Designing an antibody against an acidic surface of AclJ

A surface crowded with carboxylates poses a particular chemical problem. Water solvates these groups well, so a binder that covers them must offer hydrogen bonds or countercharges in return. The site considered here, on AclJ from Actinomycetes, combines an acidic loop with a helical stretch where glutamates and an aspartate lie among leucines, alanines and arginines. The binder is an antibody Fv, numbered sequentially along each chain and not by an antibody convention. All structures and all effects of sequence changes are computed, not measured.

The target sequence: MSPMMYLPDEEDPDTIYVFASKAGAPTNPDWYYNLVTAGEAEIERGTEQYAVTVGEVTGEERDLLFAEQARRYPGFADYAEKTAGIRTIPVLALRRR

The starting antibody: VH: EVKLLESGPGLVAPSESLSITCTISGFSLARTSMSWIRQPPGKGLEWLGVILGDGDTDFNSLFKSRLSITRDNSKSQVFLEMDSLQTDDTAMYYCAKHFGTALIEYWGQGTSVTVSS VL: EIVMTQSPKFMSTSIGDRVNITCKATQNVGNYLTWYQQKPGQSPQALIFLATKRFTGVPARFTGSGSGTDFTLTINNVKSEDLADYFCLQENSYPYTFGSGTKLEIK

Here is the predicted structure of the unmutated complex.
Amino acid sequence: MSPMMYLPDEEDPDTIYVFASKAGAPTNPDWYYNLVTAGEAEIERGTEQYAVTVGEVTGEERDLLFAEQARRYPGFADYAEKTAGIRTIPVLALRRR
Amino acid sequence: EVKLLESGPGLVAPSESLSITCTISGFSLARTSMSWIRQPPGKGLEWLGVILGDGDTDFNSLFKSRLSITRDNSKSQVFLEMDSLQTDDTAMYYCAKHFGTALIEYWGQGTSVTVSS
Amino acid sequence: EIVMTQSPKFMSTSIGDRVNITCKATQNVGNYLTWYQQKPGQSPQALIFLATKRFTGVPARFTGSGSGTDFTLTINNVKSEDLADYFCLQENSYPYTFGSGTKLEIK
Repeated sequence: MSPMMYLPDEEDPDTIYVFASKAGAPTNPDWYYNLVTAGEAEIERGTEQYAVTVGEVTGEERDLLFAEQARRYPGFADYAEKTAGIRTIPVLALRRR
Repeated sequence: EVKLLESGPGLVAPSESLSITCTISGFSLARTSMSWIRQPPGKGLEWLGVILGDGDTDFNSLFKSRLSITRDNSKSQVFLEMDSLQTDDTAMYYCAKHFGTALIEYWGQGTSVTVSS
Repeated sequence: EIVMTQSPKFMSTSIGDRVNITCKATQNVGNYLTWYQQKPGQSPQALIFLATKRFTGVPARFTGSGSGTDFTLTINNVKSEDLADYFCLQENSYPYTFGSGTKLEIK
């Protein structure tokens, strides 16, 4: 269990987004494949530990979420530049069960 | 579906104040950033200011001394107030929903304000 | 304040033509540039975000390009429903500023 940066959903307090940036490395992190394959996980957030479902976000919604993350944390724009033409950094929605 | 509806006075006398209400539906206002924009007749769009999801505001410096933007999350309403109106404040006024802190995604239908004696 | 210089101000074109509309920023805005379409009597509708990405439902004949200070909206195979005003908006820094607009008319 590693700490990860996350972006809360604007409307649904039970949904957060995580970004498989791996600091701009050319391959996805192992945890991305593990979460997608399992389809569920348990996370800690603040003082709570709870189960989540995993969904991959694609297309327009993915691009909007990544852009907001990069606006809040400019290092993510660097990760996008480093990975341009190599991979699209995945975004996963984690929704409380 | 996301909907935004502006409601304002229509006609304002010079030197008086303007109040416009934006009523929203189809999303939760509570952590949403909202902008106000205006379009004077035959002219381009002017960004007036924003109220961020956390309640902080920022204003275009051209209007900053005359503007206030507030919200009431329980009523799903955002408010624009502007003081000391003059004839060149005549415009169509819009509220708009952001995605995140900055991206202006959805616009209201607008409300016309005329400043005239 | 970042000034967005948009050109042309007016364009008259024929159905099927290719149209280029440009915005130039006085400062680097990265890719934080949005294009809007405003049809007569309507409020603006978003077309392109992050300089190059189409919003859902926007026809593929609309494409955005550029980054930094120079941006282009291209309309391929213009259709009668494309009669509108077009605006860019930089959202890199406050105050957010719009291009002056381009009125597109169809011959």

In the starting model, heavy-chain Arg31 and Gly100 hydrogen-bond to Glu10 in the target's loop. The third hypervariable loop of the heavy chain, CDR-H3, lies against the target's Leu64, Leu65, Glu68 and Arg71, while the light chain reaches along the helix from Glu60 to Arg71. Each design is built on the running best and compared with it, beginning with this antibody.

The first design puts phenylalanine in place of heavy-chain Leu103, and it is predicted to bind far worse. The leucine, in CDR-H3, only grazes the target's Leu64 and Arg71. With phenylalanine the complex cannot be modelled reliably, so there are no new contacts to interpret. The larger ring may be awkward in this version of the interface, but that is only an inference.

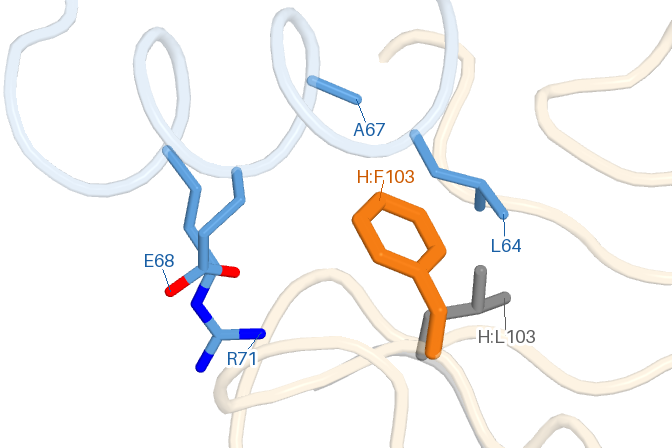
Phenylalanine in place of heavy-chain Leu103 near the target's Leu64, Ala67, Glu68 and Arg71, with the old side chain gray, the new one orange and target residues blue, as in all close-ups. These views use one predicted model apiece and draw its polar contacts as dashes; the description keeps to bonds found in a majority of the models.

Next come histidine in place of heavy-chain Phe27 and glutamate in place of heavy-chain Phe99. Together they are predicted to weaken binding greatly. Phe27, in CDR-H1, makes marginal contact with the target's Glu11, whereas Phe99 in CDR-H3 rests on Leu64 and Leu65. No dependable binding arrangement emerges for the variant. Bringing a carboxylate to hydrophobic residues in acidic surroundings is a plausible cause, although neither substitution is tested alone.

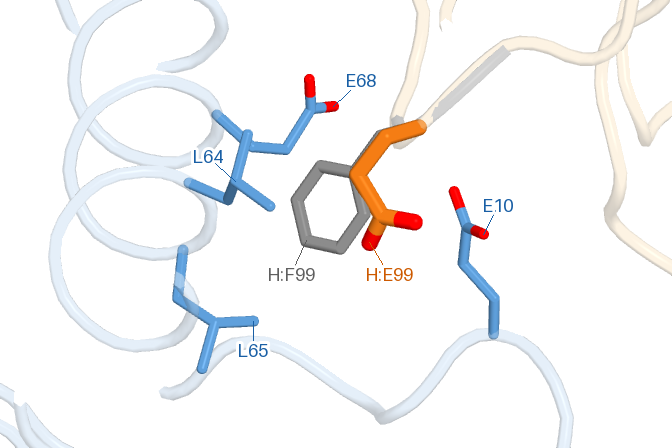
Glutamate in place of heavy-chain Phe99, laid onto the earlier design's pose, with the target's Glu10, Leu64, Leu65 and Glu68.

With asparagine in place of heavy-chain Ser33, the antibody is predicted to bind much worse. This CDR-H1 serine has no consistent contact with the target, and the variant's position on AclJ is uncertain. The contacts do not explain the loss. The starting antibody remains the running best.

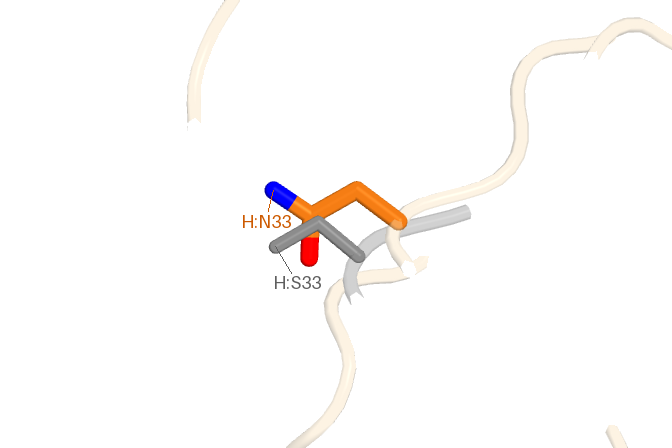
Asparagine in place of heavy-chain Ser33, with no target residue near enough to be drawn.

Glutamine in place of light-chain Tyr32 leaves predicted binding about the same. The tyrosine, in CDR-L1, lies against the target's Arg71, a common pairing of an aromatic ring with a cationic side chain. Glutamine only brushes that arginine, and the backbone hydrogen bond between light-chain Glu91 and Arg71 also disappears. These contacts seem dispensable at this stage, but the substitution offers no advantage and is not kept.

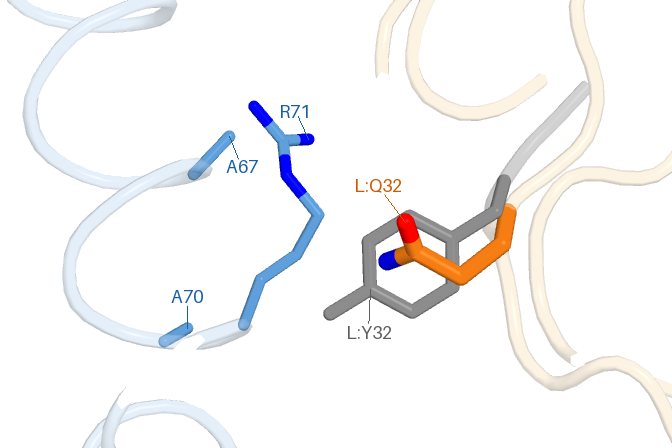
Glutamine in place of light-chain Tyr32, beside the target's Ala67, Ala70 and Arg71.

Valine in place of heavy-chain Thr32 is predicted to strengthen binding. The threonine, in CDR-H1, has no lasting contact with the target, but valine packs against Glu10 and Glu11. Heavy-chain Ser28 and Ala30 also settle against Glu11, and heavy-chain Arg31 gains a hydrogen bond between its backbone and that of Glu10. Valine has nearly the shape of threonine, with a methyl replacing the hydroxyl. It probably suits the carbon portions of the glutamates and helps the two loops lie together. This design becomes the running best.

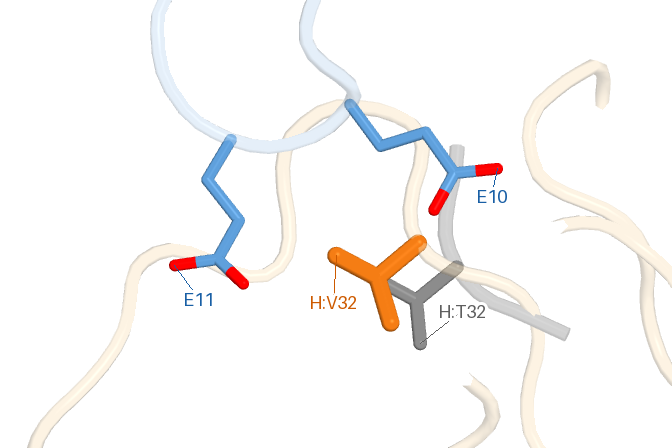
Valine in place of heavy-chain Thr32, with the target's Glu10 and Glu11.

Arginine in place of light-chain Phe55 gives a design that is predicted to bind far better. The phenylalanine, in CDR-L2, hardly reaches the target's Glu60, while arginine lies against it and forms a salt bridge. Heavy-chain Glu105 is close to Glu60 in the starting model, so the positive charge may also ease a repulsion. Elsewhere, heavy-chain Phe99 picks up the target's Glu61, and heavy-chain Thr101 shifts its packing from Glu68 to Arg71, adding a backbone hydrogen bond. Heavy-chain Ser28 and Ala102 lose their packing on Glu11 and Arg71, respectively. The arginine joins the valine in the running best.

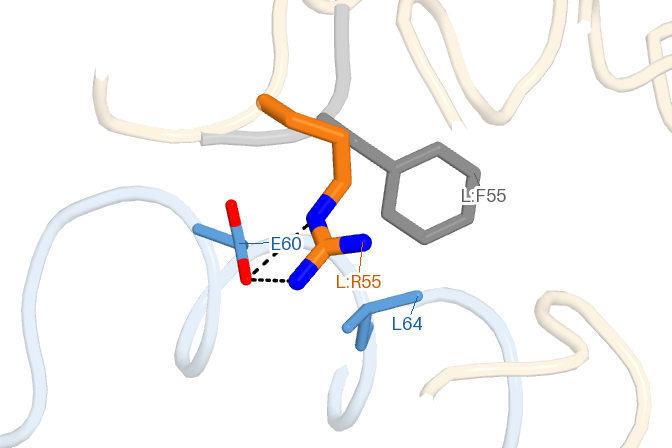
Arginine in place of light-chain Phe55, with the target's Glu60 and Leu64.

Phenylalanine in place of heavy-chain Leu103 is now tried on this background, and predicted binding is essentially unchanged. Either side chain packs on the target's Leu64. Contacts around it are traded: for example, light-chain Tyr96 gains a hydrogen bond to the target's Arg71 while heavy-chain Thr101 loses its backbone bond there. A substitution that was very costly earlier is thus tolerated, perhaps because the rest of the interface is now better anchored. Leucine stays.

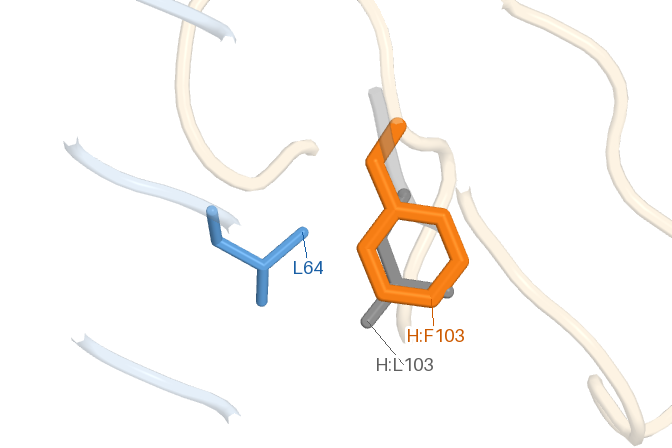
Phenylalanine in place of heavy-chain Leu103, next to the target's Leu64.

Another design combines asparagine in place of heavy-chain His98 with tryptophan in place of light-chain Tyr32. It is predicted to bind far worse. The slight contact of His98, in CDR-H3, with the target's Glu10 is lost. Tryptophan spreads beyond Arg71 onto Leu64, Ala67 and Glu68, and the antibody shifts on the target. Heavy-chain Arg31 gains a salt bridge to the target's Asp12 but gives up its backbone pairing with Glu10, and heavy-chain Phe27 and Ala30 leave Glu11. The broader contact may come at the expense of the fit to the acidic loop, though either substitution could be responsible.

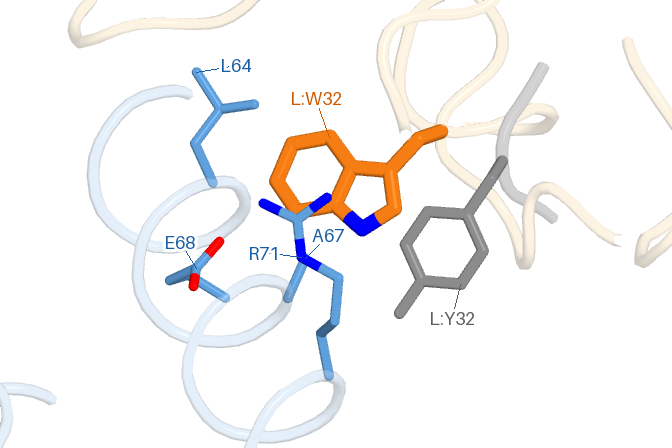
Tryptophan in place of light-chain Tyr32, with the target's Leu64, Ala67, Glu68 and Arg71.

Alanine in place of light-chain Tyr32, together with asparagine in place of light-chain Lys53, is predicted to weaken binding sharply. Alanine no longer reaches the target's Arg71. In CDR-L2, the lysine's packing and salt bridge with the target's Asp63 give way to a hydrogen bond from a neutral amide. Heavy-chain Phe99 also loses Glu61, and heavy-chain Thr101 its backbone bond to Arg71. Since glutamine could replace the tyrosine earlier, the lost charge is a reasonable suspect, but this design cannot separate the two effects. Neither is carried forward.

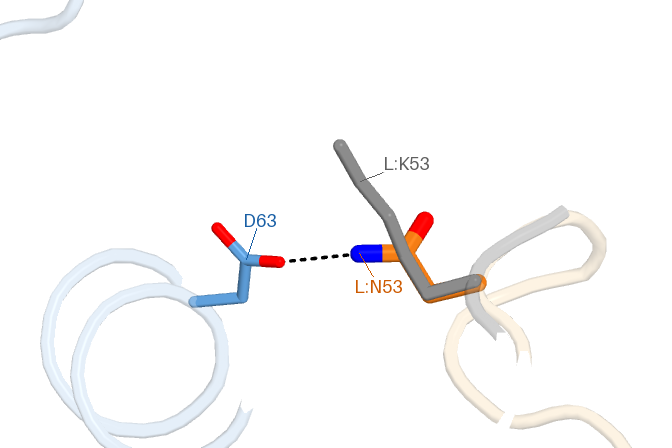
Asparagine in place of light-chain Lys53, facing the target's Asp63.

Within CDR-H3, tyrosine in place of heavy-chain Gly100 and valine in place of heavy-chain Ala102 are together predicted to strengthen binding. Glycine offers just a backbone hydrogen bond to the target's Glu10. Tyrosine keeps it, packs against Leu7, Glu10, Leu65 and Glu68, and hydrogen-bonds to the backbone of Pro8, so it spans the target's loop and helix. Where alanine only skims Leu64 and Ala67, valine packs on both and on Glu68.

Some contacts are surrendered, including a salt bridge from heavy-chain Lys97 to the target's Glu11 and the packing of heavy-chain Val32 on that residue. Better filling of the space along the helix probably outweighs these losses, although the credit belongs to the pair. Both substitutions enter the running best.

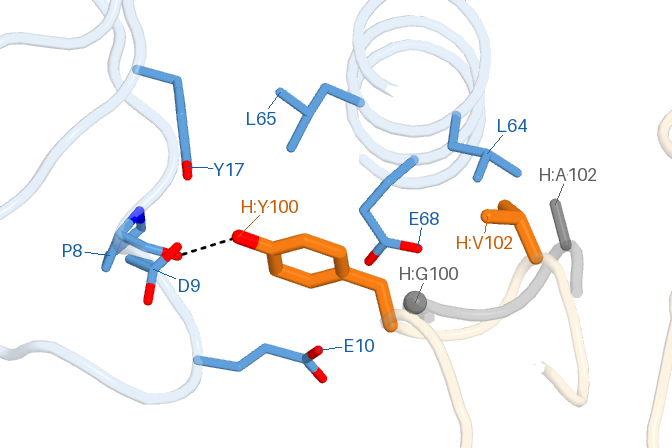
Tyrosine and valine in place of heavy-chain Gly100 and Ala102, with the target's Pro8, Asp9, Glu10, Tyr17, Leu64, Leu65 and Glu68.

Lysine in place of light-chain Arg55 makes little difference to predicted binding. Like arginine, it packs on the target's Glu60 and forms a salt bridge. The heavy chain regains some contact with Glu11 and loses some along the helix. The result suggests that a long, positively charged side chain is what matters here. Arginine is retained.

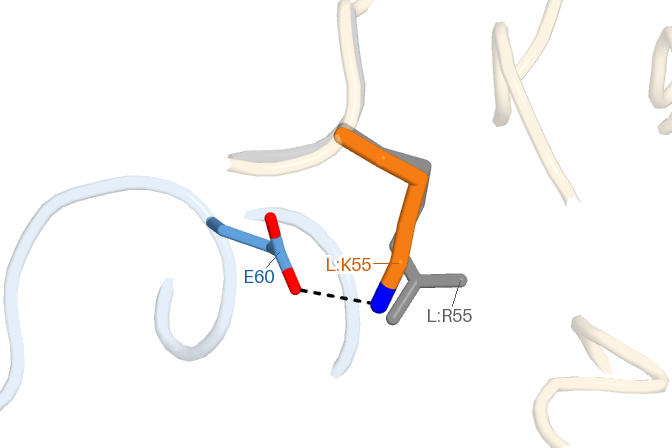
Lysine in place of light-chain Arg55, with the target's Glu60.

With aspartate in place of light-chain Asn92, the antibody is predicted to bind about as well as the running best. The asparagine, in CDR-L3, has a backbone hydrogen bond to the target's Arg71, whereas aspartate makes only glancing contact. One might expect a carboxylate to pair with the arginine, but no salt bridge appears in the model.

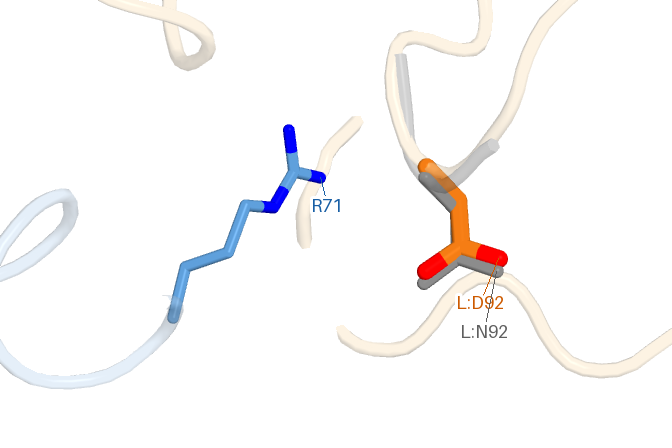
Aspartate in place of light-chain Asn92, near the target's Arg71.

Glycine in place of light-chain Asn92 also leaves predicted binding level. The backbone bond to the target's Arg71 again fades to a slight touch, while heavy-chain Val32 recovers its packing on Glu11. Neither that bond nor the asparagine side chain appears to contribute much, and neither replacement is adopted.

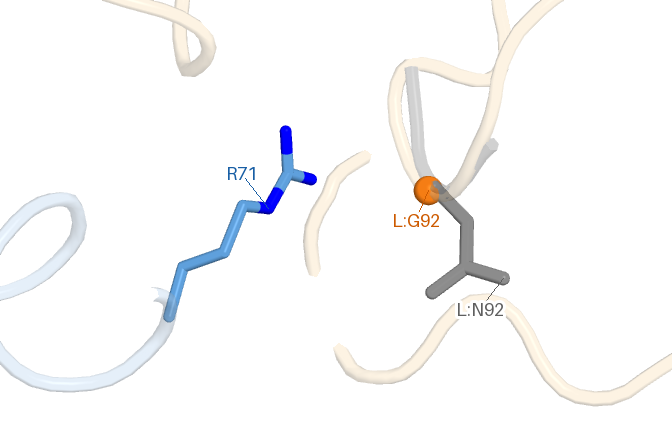
Glycine in place of light-chain Asn92, near the target's Arg71.

Arginine in place of light-chain Lys53 has no appreciable effect on predicted binding. Both form a salt bridge with the target's Asp63, so either cation seems to serve. Lysine stays.

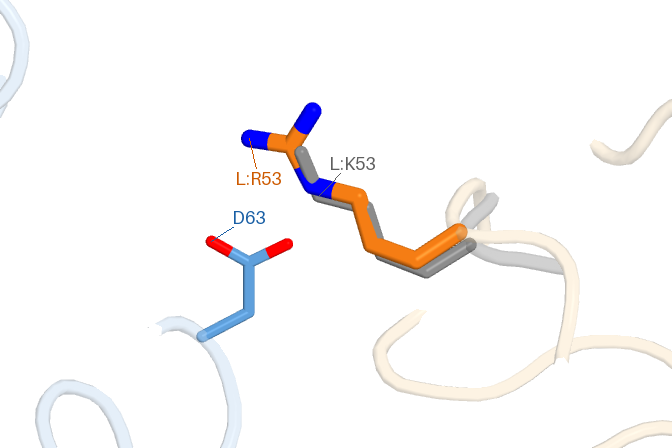
Arginine in place of light-chain Lys53, with the target's Asp63.

A design with serine in place of heavy-chain Thr101 is predicted to bind much as before. Serine preserves this CDR-H3 position's backbone and side-chain hydrogen bonds to the target's Glu68 and Arg71, losing only the packing on Glu68. The shared hydroxyl and backbone probably matter more than threonine's methyl group. The running best is unchanged.

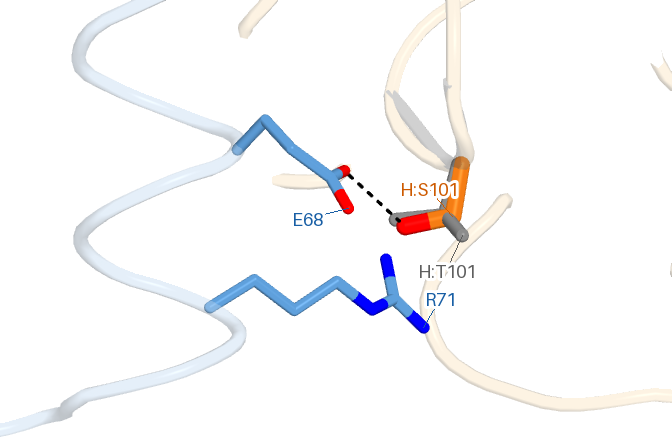
Serine in place of heavy-chain Thr101, with the target's Glu68 and Arg71.

Lysine in place of light-chain Arg54, combined with glycine in place of light-chain Asn92, leaves predicted binding about where it is. At position 54 in CDR-L2, either cation is only on the fringe of the target's Glu60. Glycine behaves as it does alone, with the bond to Arg71 lost and heavy-chain Val32 back against Glu11. Both positions appear peripheral, and the pair is not kept.

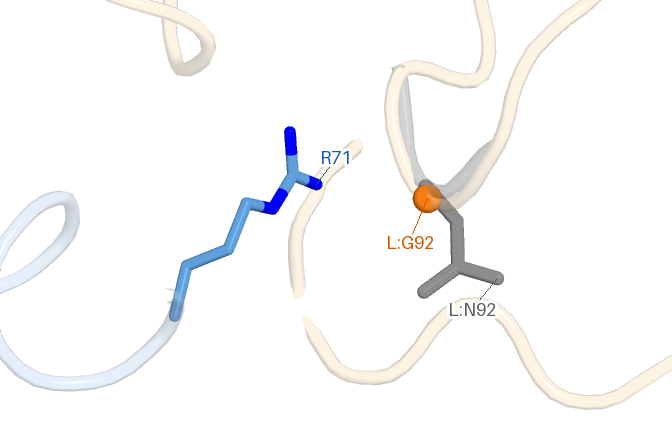
Glycine in place of light-chain Asn92, shown with the target's Arg71.

The best design overall therefore carries heavy-chain Val32, Tyr100 and Val102 and light-chain Arg55. Its interface is modelled with confidence, and it is predicted to bind far better than the starting antibody.

Its sequence: VH: EVKLLESGPGLVAPSESLSITCTISGFSLARVSMSWIRQPPGKGLEWLGVILGDGDTDFNSLFKSRLSITRDNSKSQVFLEMDSLQTDDTAMYYCAKHFYTVLIEYWGQGTSVTVSS VL: EIVMTQSPKFMSTSIGDRVNITCKATQNVGNYLTWYQQKPGQSPQALIFLATKRRTGVPARFTGSGSGTDFTLTINNVKSEDLADYFCLQENSYPYTFGSGTKLEIK

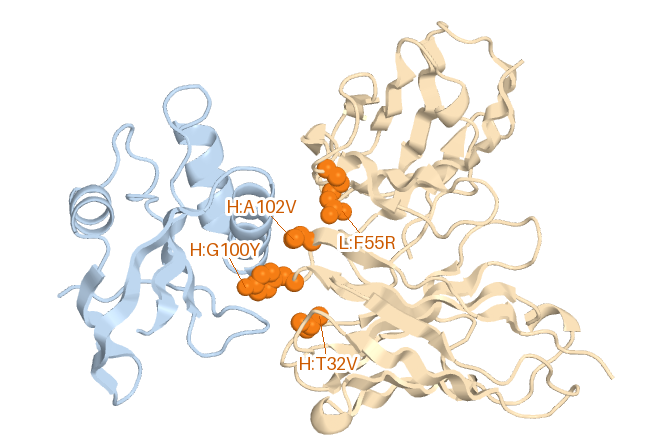
The whole final complex, with the target pale blue, the antibody pale orange and the side chains that differ from the start as orange spheres.

For this target, the predictions favor positive side chains that actually reach the helix's carboxylates: arginine or lysine at light-chain 55 for Glu60, and at light-chain 53 for Asp63. They favor hydrophobic cover for the target's Leu64, Leu65 and Ala67, supplied by heavy-chain Phe99, Val102 and Leu103 and light-chain Phe49 and Leu50, with heavy-chain Tyr100 bridging to the loop. A small hydroxyl side chain at heavy-chain 101 suits the target's Glu68 and Arg71, and valine at heavy-chain 32 suits the close approach to Glu10. Light-chain 92 is permissive.

The predictions argue against asparagine at heavy-chain 33 and, depending on the background, phenylalanine at heavy-chain 103. More tentatively, because these changes are seen only in pairs, they advise against a carboxylate at heavy-chain 99, loss of the charge at light-chain 53, and tryptophan or alanine at light-chain 32.